# An antibody Fv against a Nitratireductor DUF6455 protein

An arginine on a helix, with two aromatic side chains of the starting antibody resting against it, is the landmark of this site on the DUF6455 domain-containing protein from Nitratireductor. All structures and changes in binding here come from computation, not experiment.

Target: MTRHPVLQTLSDAFRGWRRRRLAMAELRDLTARHPDALARTAGECGLSTRELKQVVARGTGSDALMHRMMTVYGLDAELLAHDSPELMRDIELACSLCSAKRRCASTLKRTTARAEAGGFCPNADQFAELSLADTR

Starting Fv: VH: QVQLVQSGAEVKKTGSSVKVSCKASGYNFTNHRIHWVRQAPGQALEWMGHFVPRIDTAKYNDKFKGRVTLTVDRSMSTAYMELSSLRSEDTAMYYCKTNVQTTSYWGQGTMVTVSS VL: DIVMTQSPDSLAVSLGERATINCKSSQSLSYPKYGFNSLTWYQQKPGQPPKLLIYWADIRHSGVPDRFSGSGSGTDFTLTISSLQAEDVAVYYCQNDHKKRLTFGQGTKVEIK

Folding the sequences together gives this model.
């Protein structure tokens, strides 16, 4: 693996952001200054270039839906971020990139939301696992 | 099911302290905030603070200026609220509450009467 | 802190008539893109703890009768009891949980006229 100093810096920045050691504004600034490195950095993060651009441009724009869906499963984002910061960031990322946001919003208006979530929510299995650990 | 059971009524003199307990059952105590809310006779609900057992952290309403101390005993699934330097205006019903999923659960309340 | 102001402080309504309670917050409670609001309504009867009626501004809690409904967004919210029953005599509170701090309205007492 050959790394240009710029590529290593951007990859390290994204990793720092994922671990909550770097602010979104700093990541966005580094990405804007190094557009040539986006495709490689995206690949190392398991994302397409378009997906990484969406994350950087929007930040965590789906926070309200994510928090409400977590509440439906009996989960608290602040506690999870404290105990498992990387996992919480991965959940945020999946919600940010989710293509079913309108379905998520309409489903959350119903008291049956947990039973329906498995049909569309990218985090439903993860939330269910975390919920089971909570009851044991 | 989810239940919050509080300690019994207290009669206290001004200047003393009171410690109210709230024993939780039917859910994972460690993973859910416990809030404390009081209500003076005929008055509105007033938030005192909350405790987060998993991270051992409290947040307080500044109105009480350090007179309130919130603690928990995880092994007993019990939350405690201690109010010091009691005044007659601290006469109130004291509630613990938690949210599990989208449901709010309240303790039965503990009446604290403060007299000179 | 967010200030929650209810109106009226007291309301007398004939059996079977509509009761309307308003709640205003000092800051927006809205998540504008998806229309969610962080507002809760409680009912409290004498000698009892508050009982959850409505969460997220307009979602009725399980077991709450259909005559109760919540509406509004942003800073202005309404609890409506479409046909007042005798058992609805209580004090009603709005609440928000911004930054995990609870703030309550001052309450609205509903009585039979």
């Amino acid at each position: 693996m050959t790394r240009h100093p710029v590529l290593q810096t951007l990859s390290d920045a994204f990793r720092g952001w994922r671990r909550r050691r770097l602010a979104m504004a700093e990541l966005r600034d580094l990405t804007a200054r190094h557009p040539d490195a986006l495709a490689r950095t995206a690949g190392e993060c398991g994302l397409s270039t378009r997906e990484l651009k969406q994350v950087v441009a929007r930040g965590t724009g789906s926070d309200a839906l994510m928090h409400r869906m977590m509440t439906v499963y009996g989960l608290d984002a602040e506690l999870l971020a404290h105990d498992s910061p990387e996992l919480m960031r991965d959940i945020e990322l999946a919600c940010s990139l989710c293509s079913a946001k309108r379905r998520c919003a309409s489903t959350l208006k119903r008291t049956t939301a947990r039973a329906e979530a498995g049909g569309f929510c990218p985090n439903a299995d993860q939330f269910a696992e975390l919920s089971l650990a909570d009851t044991r | 099911q989810v239940q919050l059971v509080q300690s019994g009524a207290e009669v206290k003199k001004t200047g003393s302290s009171v410690k109210v307990s709230c024993k939780a059952s039917g859910y994972n105590f460690t993973n859910h905030r416990i809030h404390w809310v009081r209500q003076a006779p005929g008055q509105a609900l007033e938030w005192m603070g909350h405790f987060v057992p998993r991270i051992d952290t409290a947040k307080y309403n500044d109105k009480f200026k350090g007179r309130v101390t919130l603690t928990v005993d995880r092994s007993m699934s019990t939350a405690y609220m201690e109010l010091s330097s009691l005044r007659s205006e601290d006469t109130a019903m004291y509630y613990c509450k938690t949210n599990v999923q989208t449901t709010s659960y309240w303790g039965q309340g503990t009446m604290v009467t403060v007299s000179s | 802190d967010i200030v929650m102001t209810q109106s009226p402080d007291s309301l007398a309504v004939s059996l079977g008539e509509r009761a309307t309670i308003n709640c205003k917050s000092s800051q927006s409670l809205s998540y504008p893109k998806y229309g969610f609001n962080s507002l809760t309504w409680y009912q409290q009867k004498p000698g009892q703890p508050p009982k959850l009626l409505i969460y997220w501004a307009d979602i009725r809690h399980s077991g709450v009768p259909d005559r109760f409904s919540g509406s509004g967004s942003g800073t202005d919210f309404t609890l409506t009891i479409s046909s007042l029953q005798a058992e609805d005599v209580a004090v009603y509170y709005c609440q928000n949980d911004h930054k995990k701090r609870l703030t309550f309205g001052q309450g609205t007492k509903v009585e039979i006229k």

The prefixes H: and L: mark the antibody's heavy and light chains, and unprefixed residues, such as that arginine, R68, belong to the target. Numbering is sequential along each chain. The light chain starts against R68, K109 and nearby nonpolar residues, while the heavy chain faces the acidic D76, E78, D83 and D134, along with L79 and H82. Each candidate is built on the running best and compared with it, and only those with a predicted gain are carried forward.

## H:R54N

H:R54N brings a large predicted loss. The CDR-H2 arginine lies against D83 and forms a salt bridge with it. Asparagine is shorter and neutral, so losing that bridge is the likely cause, although the candidate cannot be placed reliably on the target.

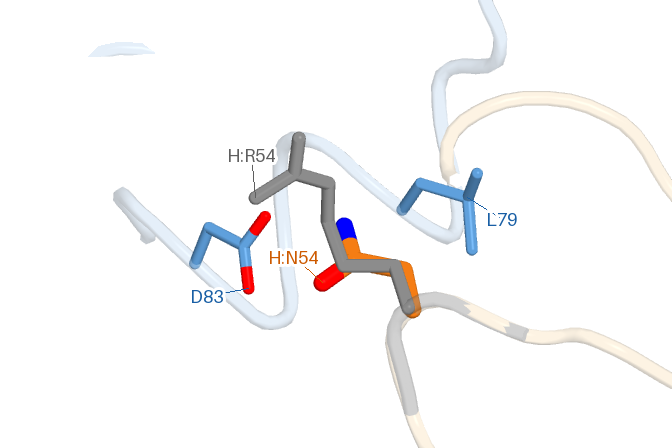
H:R54N is overlaid on the earlier pose near L79 and D83, with the old side chain gray, the new one orange and target residues blue. Dashes in these pictures mark polar contacts in a single prediction; only those that persist from model to model count as bonds in the text.

## H:N31M/L:Y55L

With H:N31M/L:Y55L, the Fv is predicted to bind far more weakly. H:N31 hydrogen-bonds to D134, which a methionine side chain cannot do, while the framework residue L:Y55 only grazes T111. The new pose is uncertain, and neither replacement can be blamed alone.

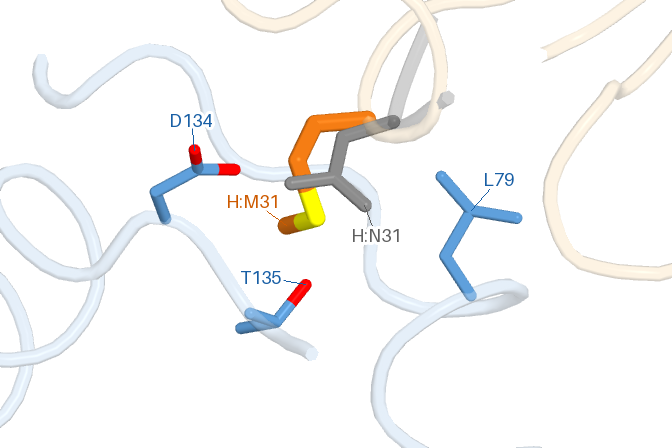
H:N31M is shown with L79, D134 and T135.

## H:I55L/H:Q101G

H:I55L/H:Q101G gives a predicted gain and becomes the running best. In CDR-H2, leucine keeps isoleucine's contact with H82 and rests on E78 instead of L79. In CDR-H3, glycine retains light contact with T71 and G74 but drops glutamine's other glancing contacts, and L:W56 now reaches V72. Removing a loosely engaged side chain may let the surfaces settle together, but the two effects are not separated.

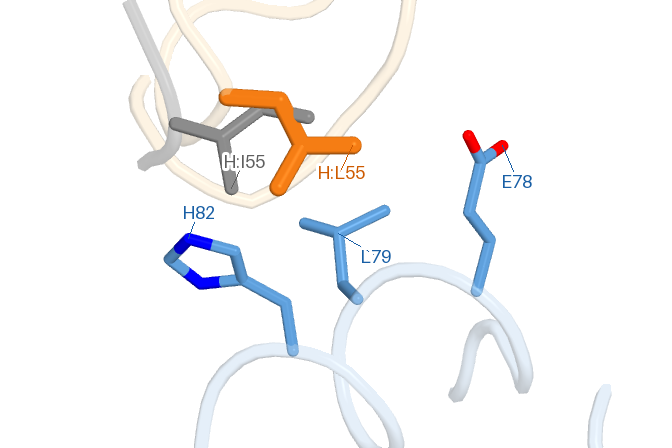
H:I55L is shown with E78, L79 and H82.

## L:K100H

L:K100H leaves predicted binding about the same and is not kept. The CDR-L3 lysine only brushes D76 at this stage, and histidine brushes D76 and E78. Elsewhere, L:Y34 loses A105, and L:G35 and L:F36 lose their contacts with K109. The contacts do not explain why this costs so little.

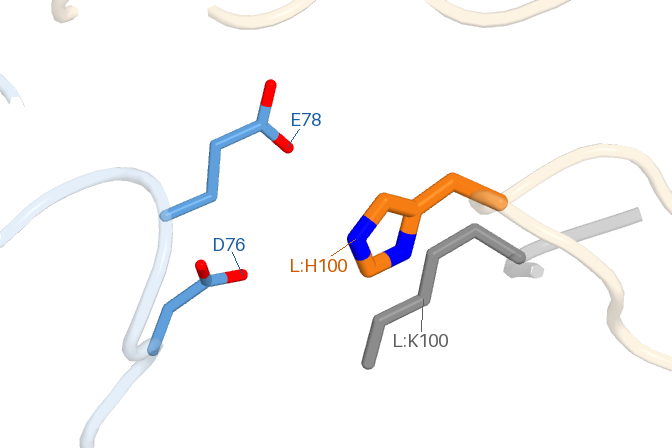
L:K100H appears beside D76 and E78.

## H:R33N/L:Y55R

The candidate H:R33N/L:Y55R is predicted to bind much worse. It removes the CDR-H1 salt bridges to D76 and E78 and puts a positive charge in the framework near T111, on the site's basic side. Either change could be harmful, and no dependable pose is available to distinguish them.

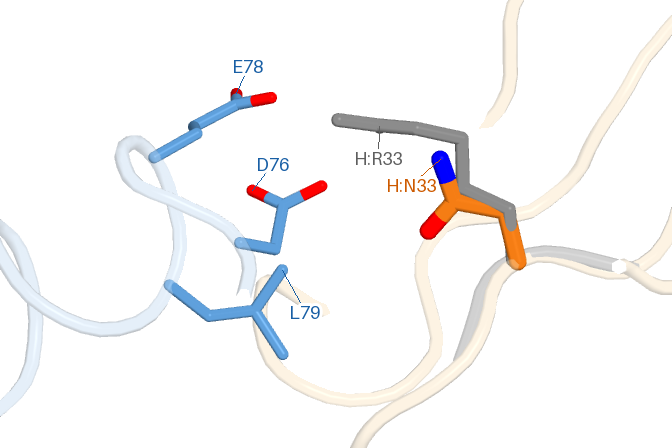
H:R33N is laid onto the earlier pose beside D76, E78 and L79.

## L:S38D

L:S38D is predicted to bind more tightly and is carried forward. Serine at this CDR-L1 position hardly reaches R68, whereas aspartate forms a salt bridge with it. As this is the only replacement, the gain probably comes from giving the arginine an oppositely charged partner alongside its aromatic neighbors.

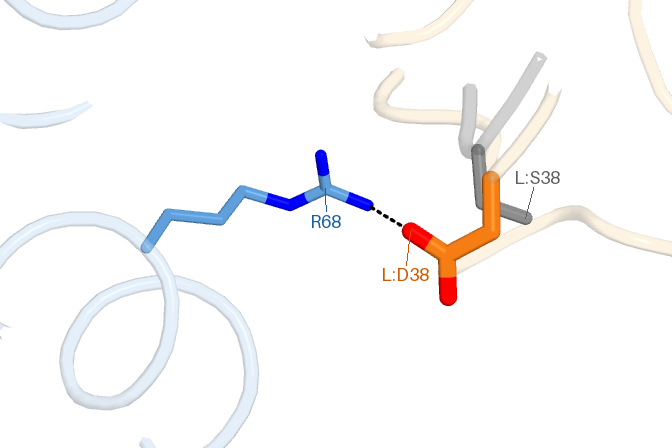
L:S38D is shown with R68.

## L:F36L/L:D38W

A large predicted loss follows L:F36L/L:D38W. In CDR-L1, phenylalanine spans L65, R68, A105, L108 and K109, but the smaller leucine keeps only L65 and R68. Tryptophan lies against R68 without replacing aspartate's salt bridge. Reduced packing and lost charge pairing may both contribute.

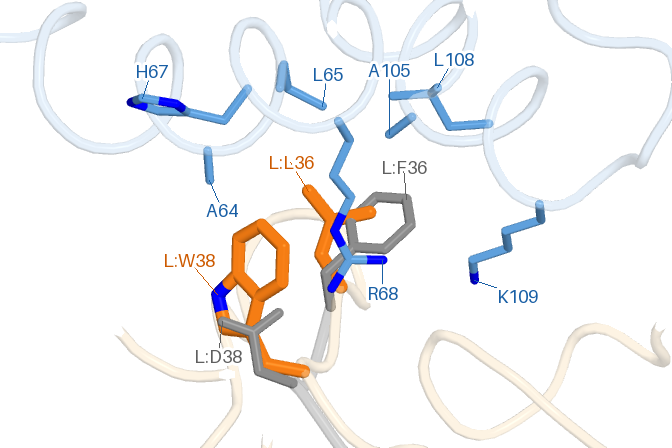
L:F36L/L:D38W is shown with target residues including L65, R68, A105, L108 and K109.

## H:V52Y/L:I59T

H:V52Y/L:I59T is predicted to bind far worse. Where valine in CDR-H2 skims L79, tyrosine packs against D76 and hydrogen-bonds to it. Threonine in CDR-L2 keeps isoleucine's contact with K109, while H:N31 picks up L79 and L:W56 picks up L108. However, the L:D38 salt bridge to R68 and the L:G35 backbone hydrogen bond to K109 disappear, and these losses may outweigh the additions.

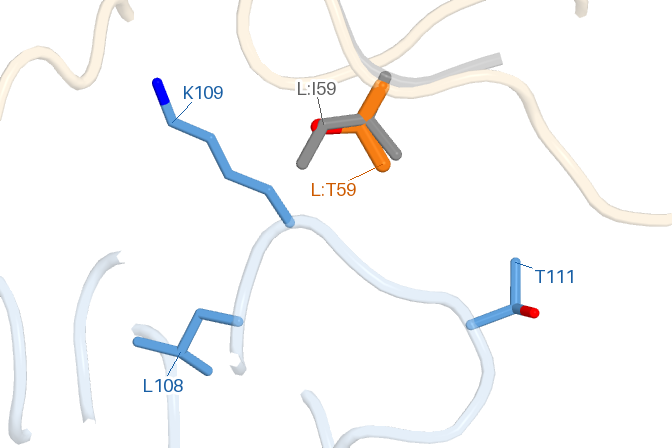
L:I59T appears with L108, K109 and T111.

## H:H32R/H:R33Y/L:P32G

H:H32R/H:R33Y/L:P32G is predicted to bind better, and all three replacements join the running best. In CDR-H1, histidine's faint contacts give way to an arginine that hydrogen-bonds to the G74 backbone and forms a salt bridge with D134. Next door, tyrosine trades the salt bridges to D76 and E78 for a hydrogen bond to E78 and packing against L79. H:R54 shifts its packing from L79 to D83.

In CDR-L1, glycine grazes A64, where proline has no lasting contact. The heavy-chain pair plausibly suits this mix of acidic and nonpolar surface, but no single replacement can take the credit.

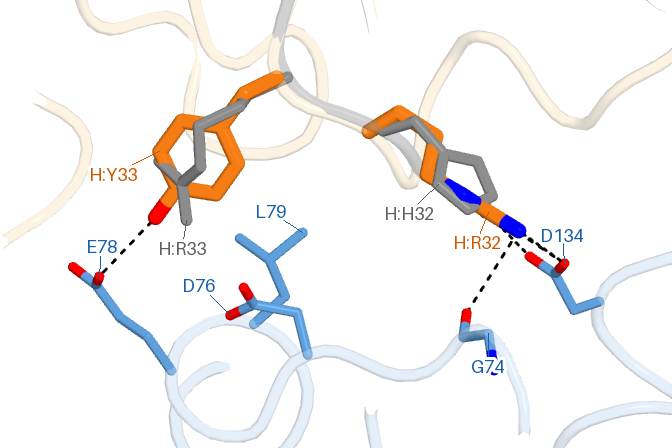
H:H32R/H:R33Y is shown with G74, D76, E78, L79 and D134.

## H:N31S/H:G101E/L:K100G

For H:N31S/H:G101E/L:K100G, the result is a large predicted loss. In the running best, H:N31 hydrogen-bonds to D134, H:G101 sits lightly against T71 and G74, and L:K100 now forms a salt bridge with D76. The candidate has no trustworthy pose. Shortening two partners of acidic residues while adding a negative charge nearby is a plausible cause.

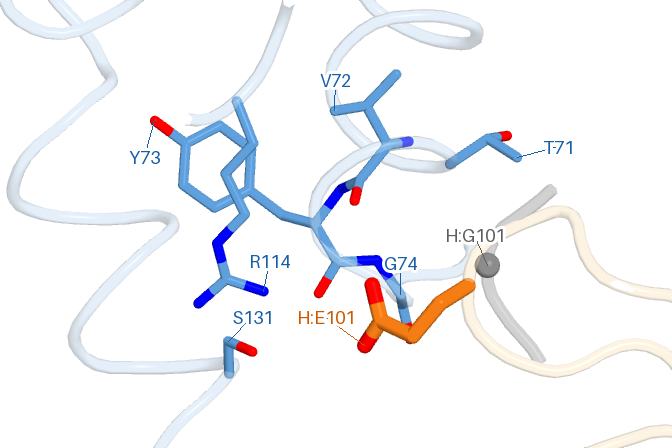
H:G101E is overlaid on the earlier pose near T71, V72, Y73 and G74.

## H:Y33R/H:L55E/L:D58L

H:Y33R/H:L55E/L:D58L is predicted to bind much more weakly. It removes the tyrosine that meets E78 and L79, puts a charge where leucine now packs against L79 and H82, and deletes the CDR-L2 salt bridge to K109. Its placement is unresolved. Since earlier designs accommodate H:R33, suspicion leans toward the other two replacements, though the arginine's neighbors have changed.

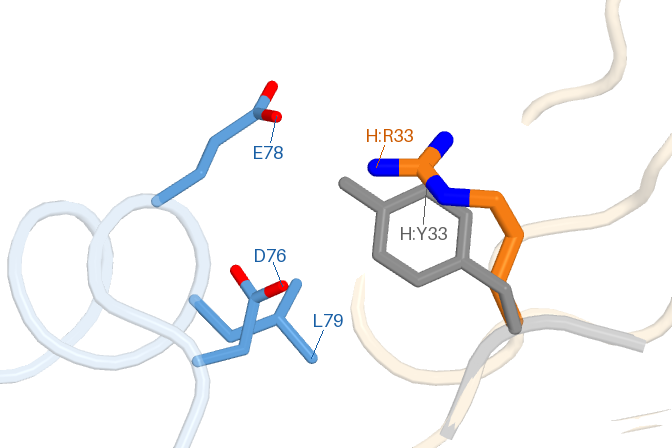
H:Y33R is laid onto the earlier pose with D76, E78 and L79.

## H:R32F/L:G35R

H:R32F/L:G35R produces a predicted loss. Phenylalanine rests on G74 but cannot reproduce arginine's hydrogen bond there or its salt bridge to D134. In CDR-L1, glycine's backbone hydrogen bond to K109 gives way to a marginal contact between two positive residues. New packing of H:T102 against V72 apparently does not compensate.

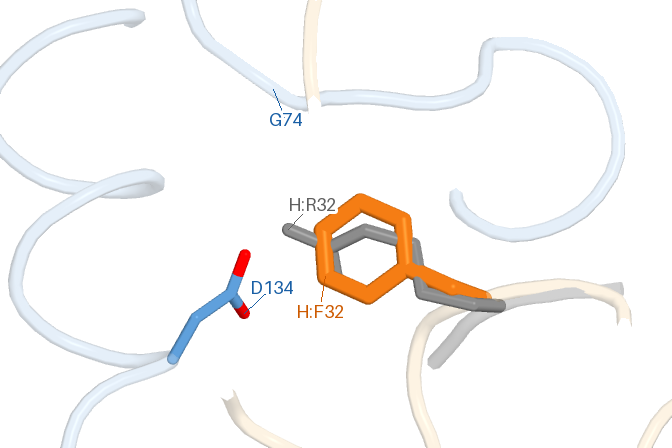
H:R32F appears with G74 and D134.

## H:L55S

With H:L55S, the Fv is predicted to bind worse. Leucine covers L79 and H82, whereas the small, polar serine only just reaches H82. This single replacement suggests that nonpolar packing matters even on the acidic side of the site.

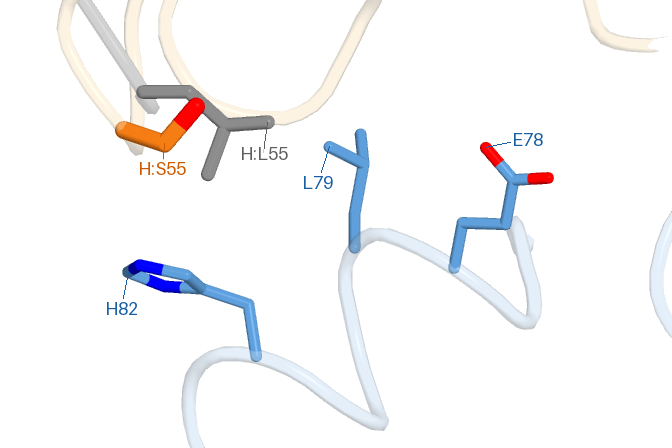
H:L55S is shown beside E78, L79 and H82.

## H:T102N/L:N37E/L:I59Y

H:T102N/L:N37E/L:I59Y leads to a large predicted loss. Beforehand, H:T102 in CDR-H3 skims T71 and V72, L:N37 in CDR-L1 skims R68, and L:I59 packs against K109. Glutamate near R68 might seem favorable, but the candidate has no well-defined pose, and the contacts leave the loss unexplained.

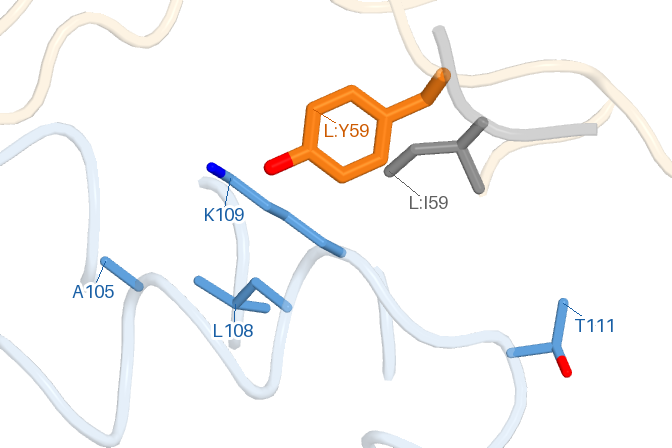
L:I59Y is shown with A105, L108, K109 and T111.

## L:W56S

L:W56S is predicted to bind more weakly. The CDR-L2 tryptophan lies against R68 and T71, and serine exchanges that packing for a hydrogen bond to R68. A broad ring appears to be worth more here than a small polar contact.

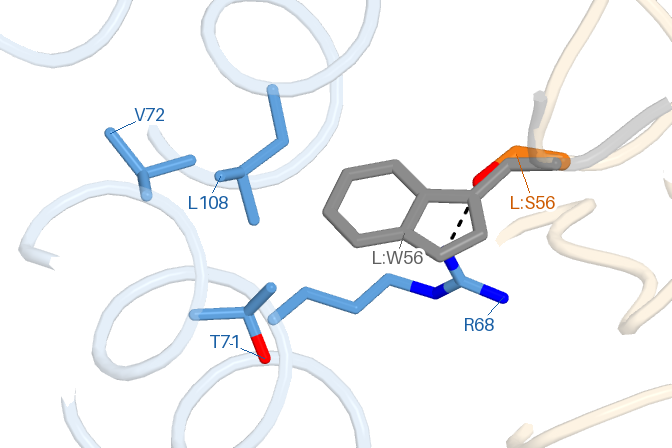
L:W56S appears with R68, T71, V72 and L108.

## L:K33R

Predicted binding is essentially unchanged by L:K33R, so the running best keeps its lysine. That CDR-L1 residue has no persistent target contact, and arginine only grazes S62 and D63, consistent with a peripheral position. H:R54 also loses its packing against D83, with little apparent effect.

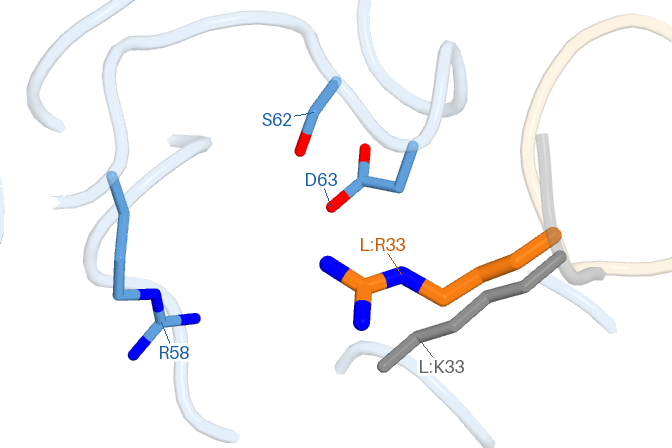
L:K33R is shown near R58, S62 and D63.

## H:N31D/H:L55Y/L:D58Q

H:N31D/H:L55Y/L:D58Q is predicted to bind far worse. Aspartate puts a negative charge beside D134, where asparagine offers a hydrogen bond, and glutamine reduces the K109 salt bridge to a faint touch. Tyrosine extends leucine's packing on L79 and H82 to D83, and hydrogen-bonds to H82, D83 and the L79 backbone. The pose shifts, however, and H:N28 loses its packing on D134 while L:G35 loses its bond to K109. Poorer charge matching may outweigh whatever tyrosine adds.

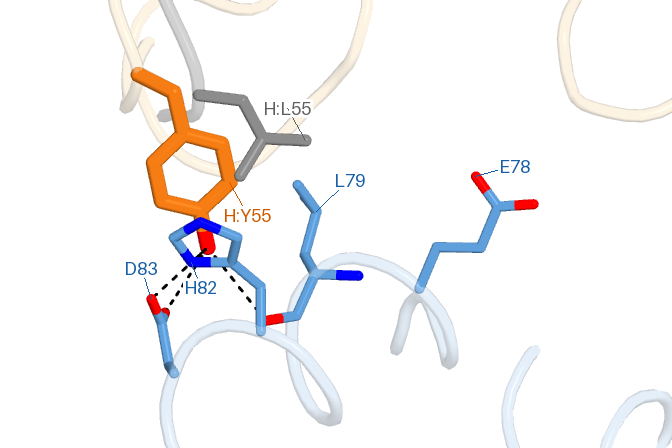
H:L55Y is shown with E78, L79, H82 and D83.

## The final design: H:H32R/H:R33Y/H:I55L/H:Q101G/L:P32G/L:S38D

The best design overall carries these six replacements. It is predicted to bind far better than the starting Fv, and its interface is modelled with confidence.

Final Fv: VH: QVQLVQSGAEVKKTGSSVKVSCKASGYNFTNRYIHWVRQAPGQALEWMGHFVPRLDTAKYNDKFKGRVTLTVDRSMSTAYMELSSLRSEDTAMYYCKTNVGTTSYWGQGTMVTVSS VL: DIVMTQSPDSLAVSLGERATINCKSSQSLSYGKYGFNDLTWYQQKPGQPPKLLIYWADIRHSGVPDRFSGSGSGTDFTLTISSLQAEDVAVYYCQNDHKKRLTFGQGTKVEIK

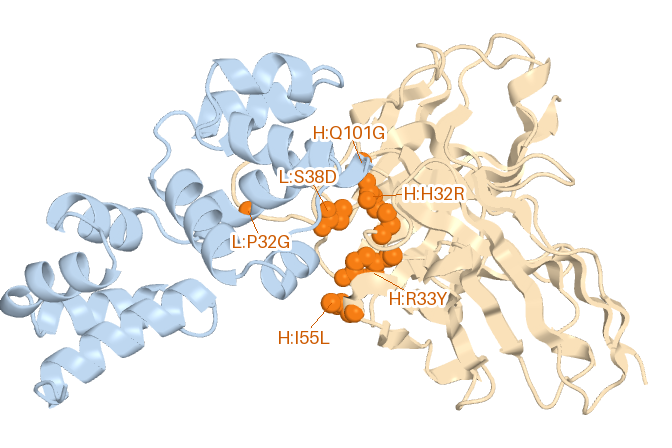
The final complex shows the target in pale blue and the binder in pale orange, with side chains that differ from the start as orange spheres.

## What this target wants from a binder

On the basic side of the site, the predictions favor aromatic packing combined with acidic partners. The clearest evidence surrounds R68, where single replacements support aspartate at L:D38 and a large ring at L:W56. L:Y34 and L:F36 cover the neighboring helical surface, while K109 meets the carboxylate of L:D58, the aliphatic L:I59 and the backbone of L:G35.

On the acidic side, they favor positive charges and hydrogen-bond donors: H:R54 for D83, H:N28, H:N31 and H:R32 around D134, H:Y33 for E78 and L:K100 for D76. H:L55 supplies nonpolar bulk against L79 and H82. Of these, only H:R54 and H:L55 are supported by single replacements, and the rest are inferred from combined changes or modelled contacts.

The predictions argue against shrinking the main packing residues, removing salt bridges without compensation, and placing like charges beside D134 or K109. Added contacts are no guarantee of a predicted gain, especially when established bonds to R68 or K109 are lost at the same time.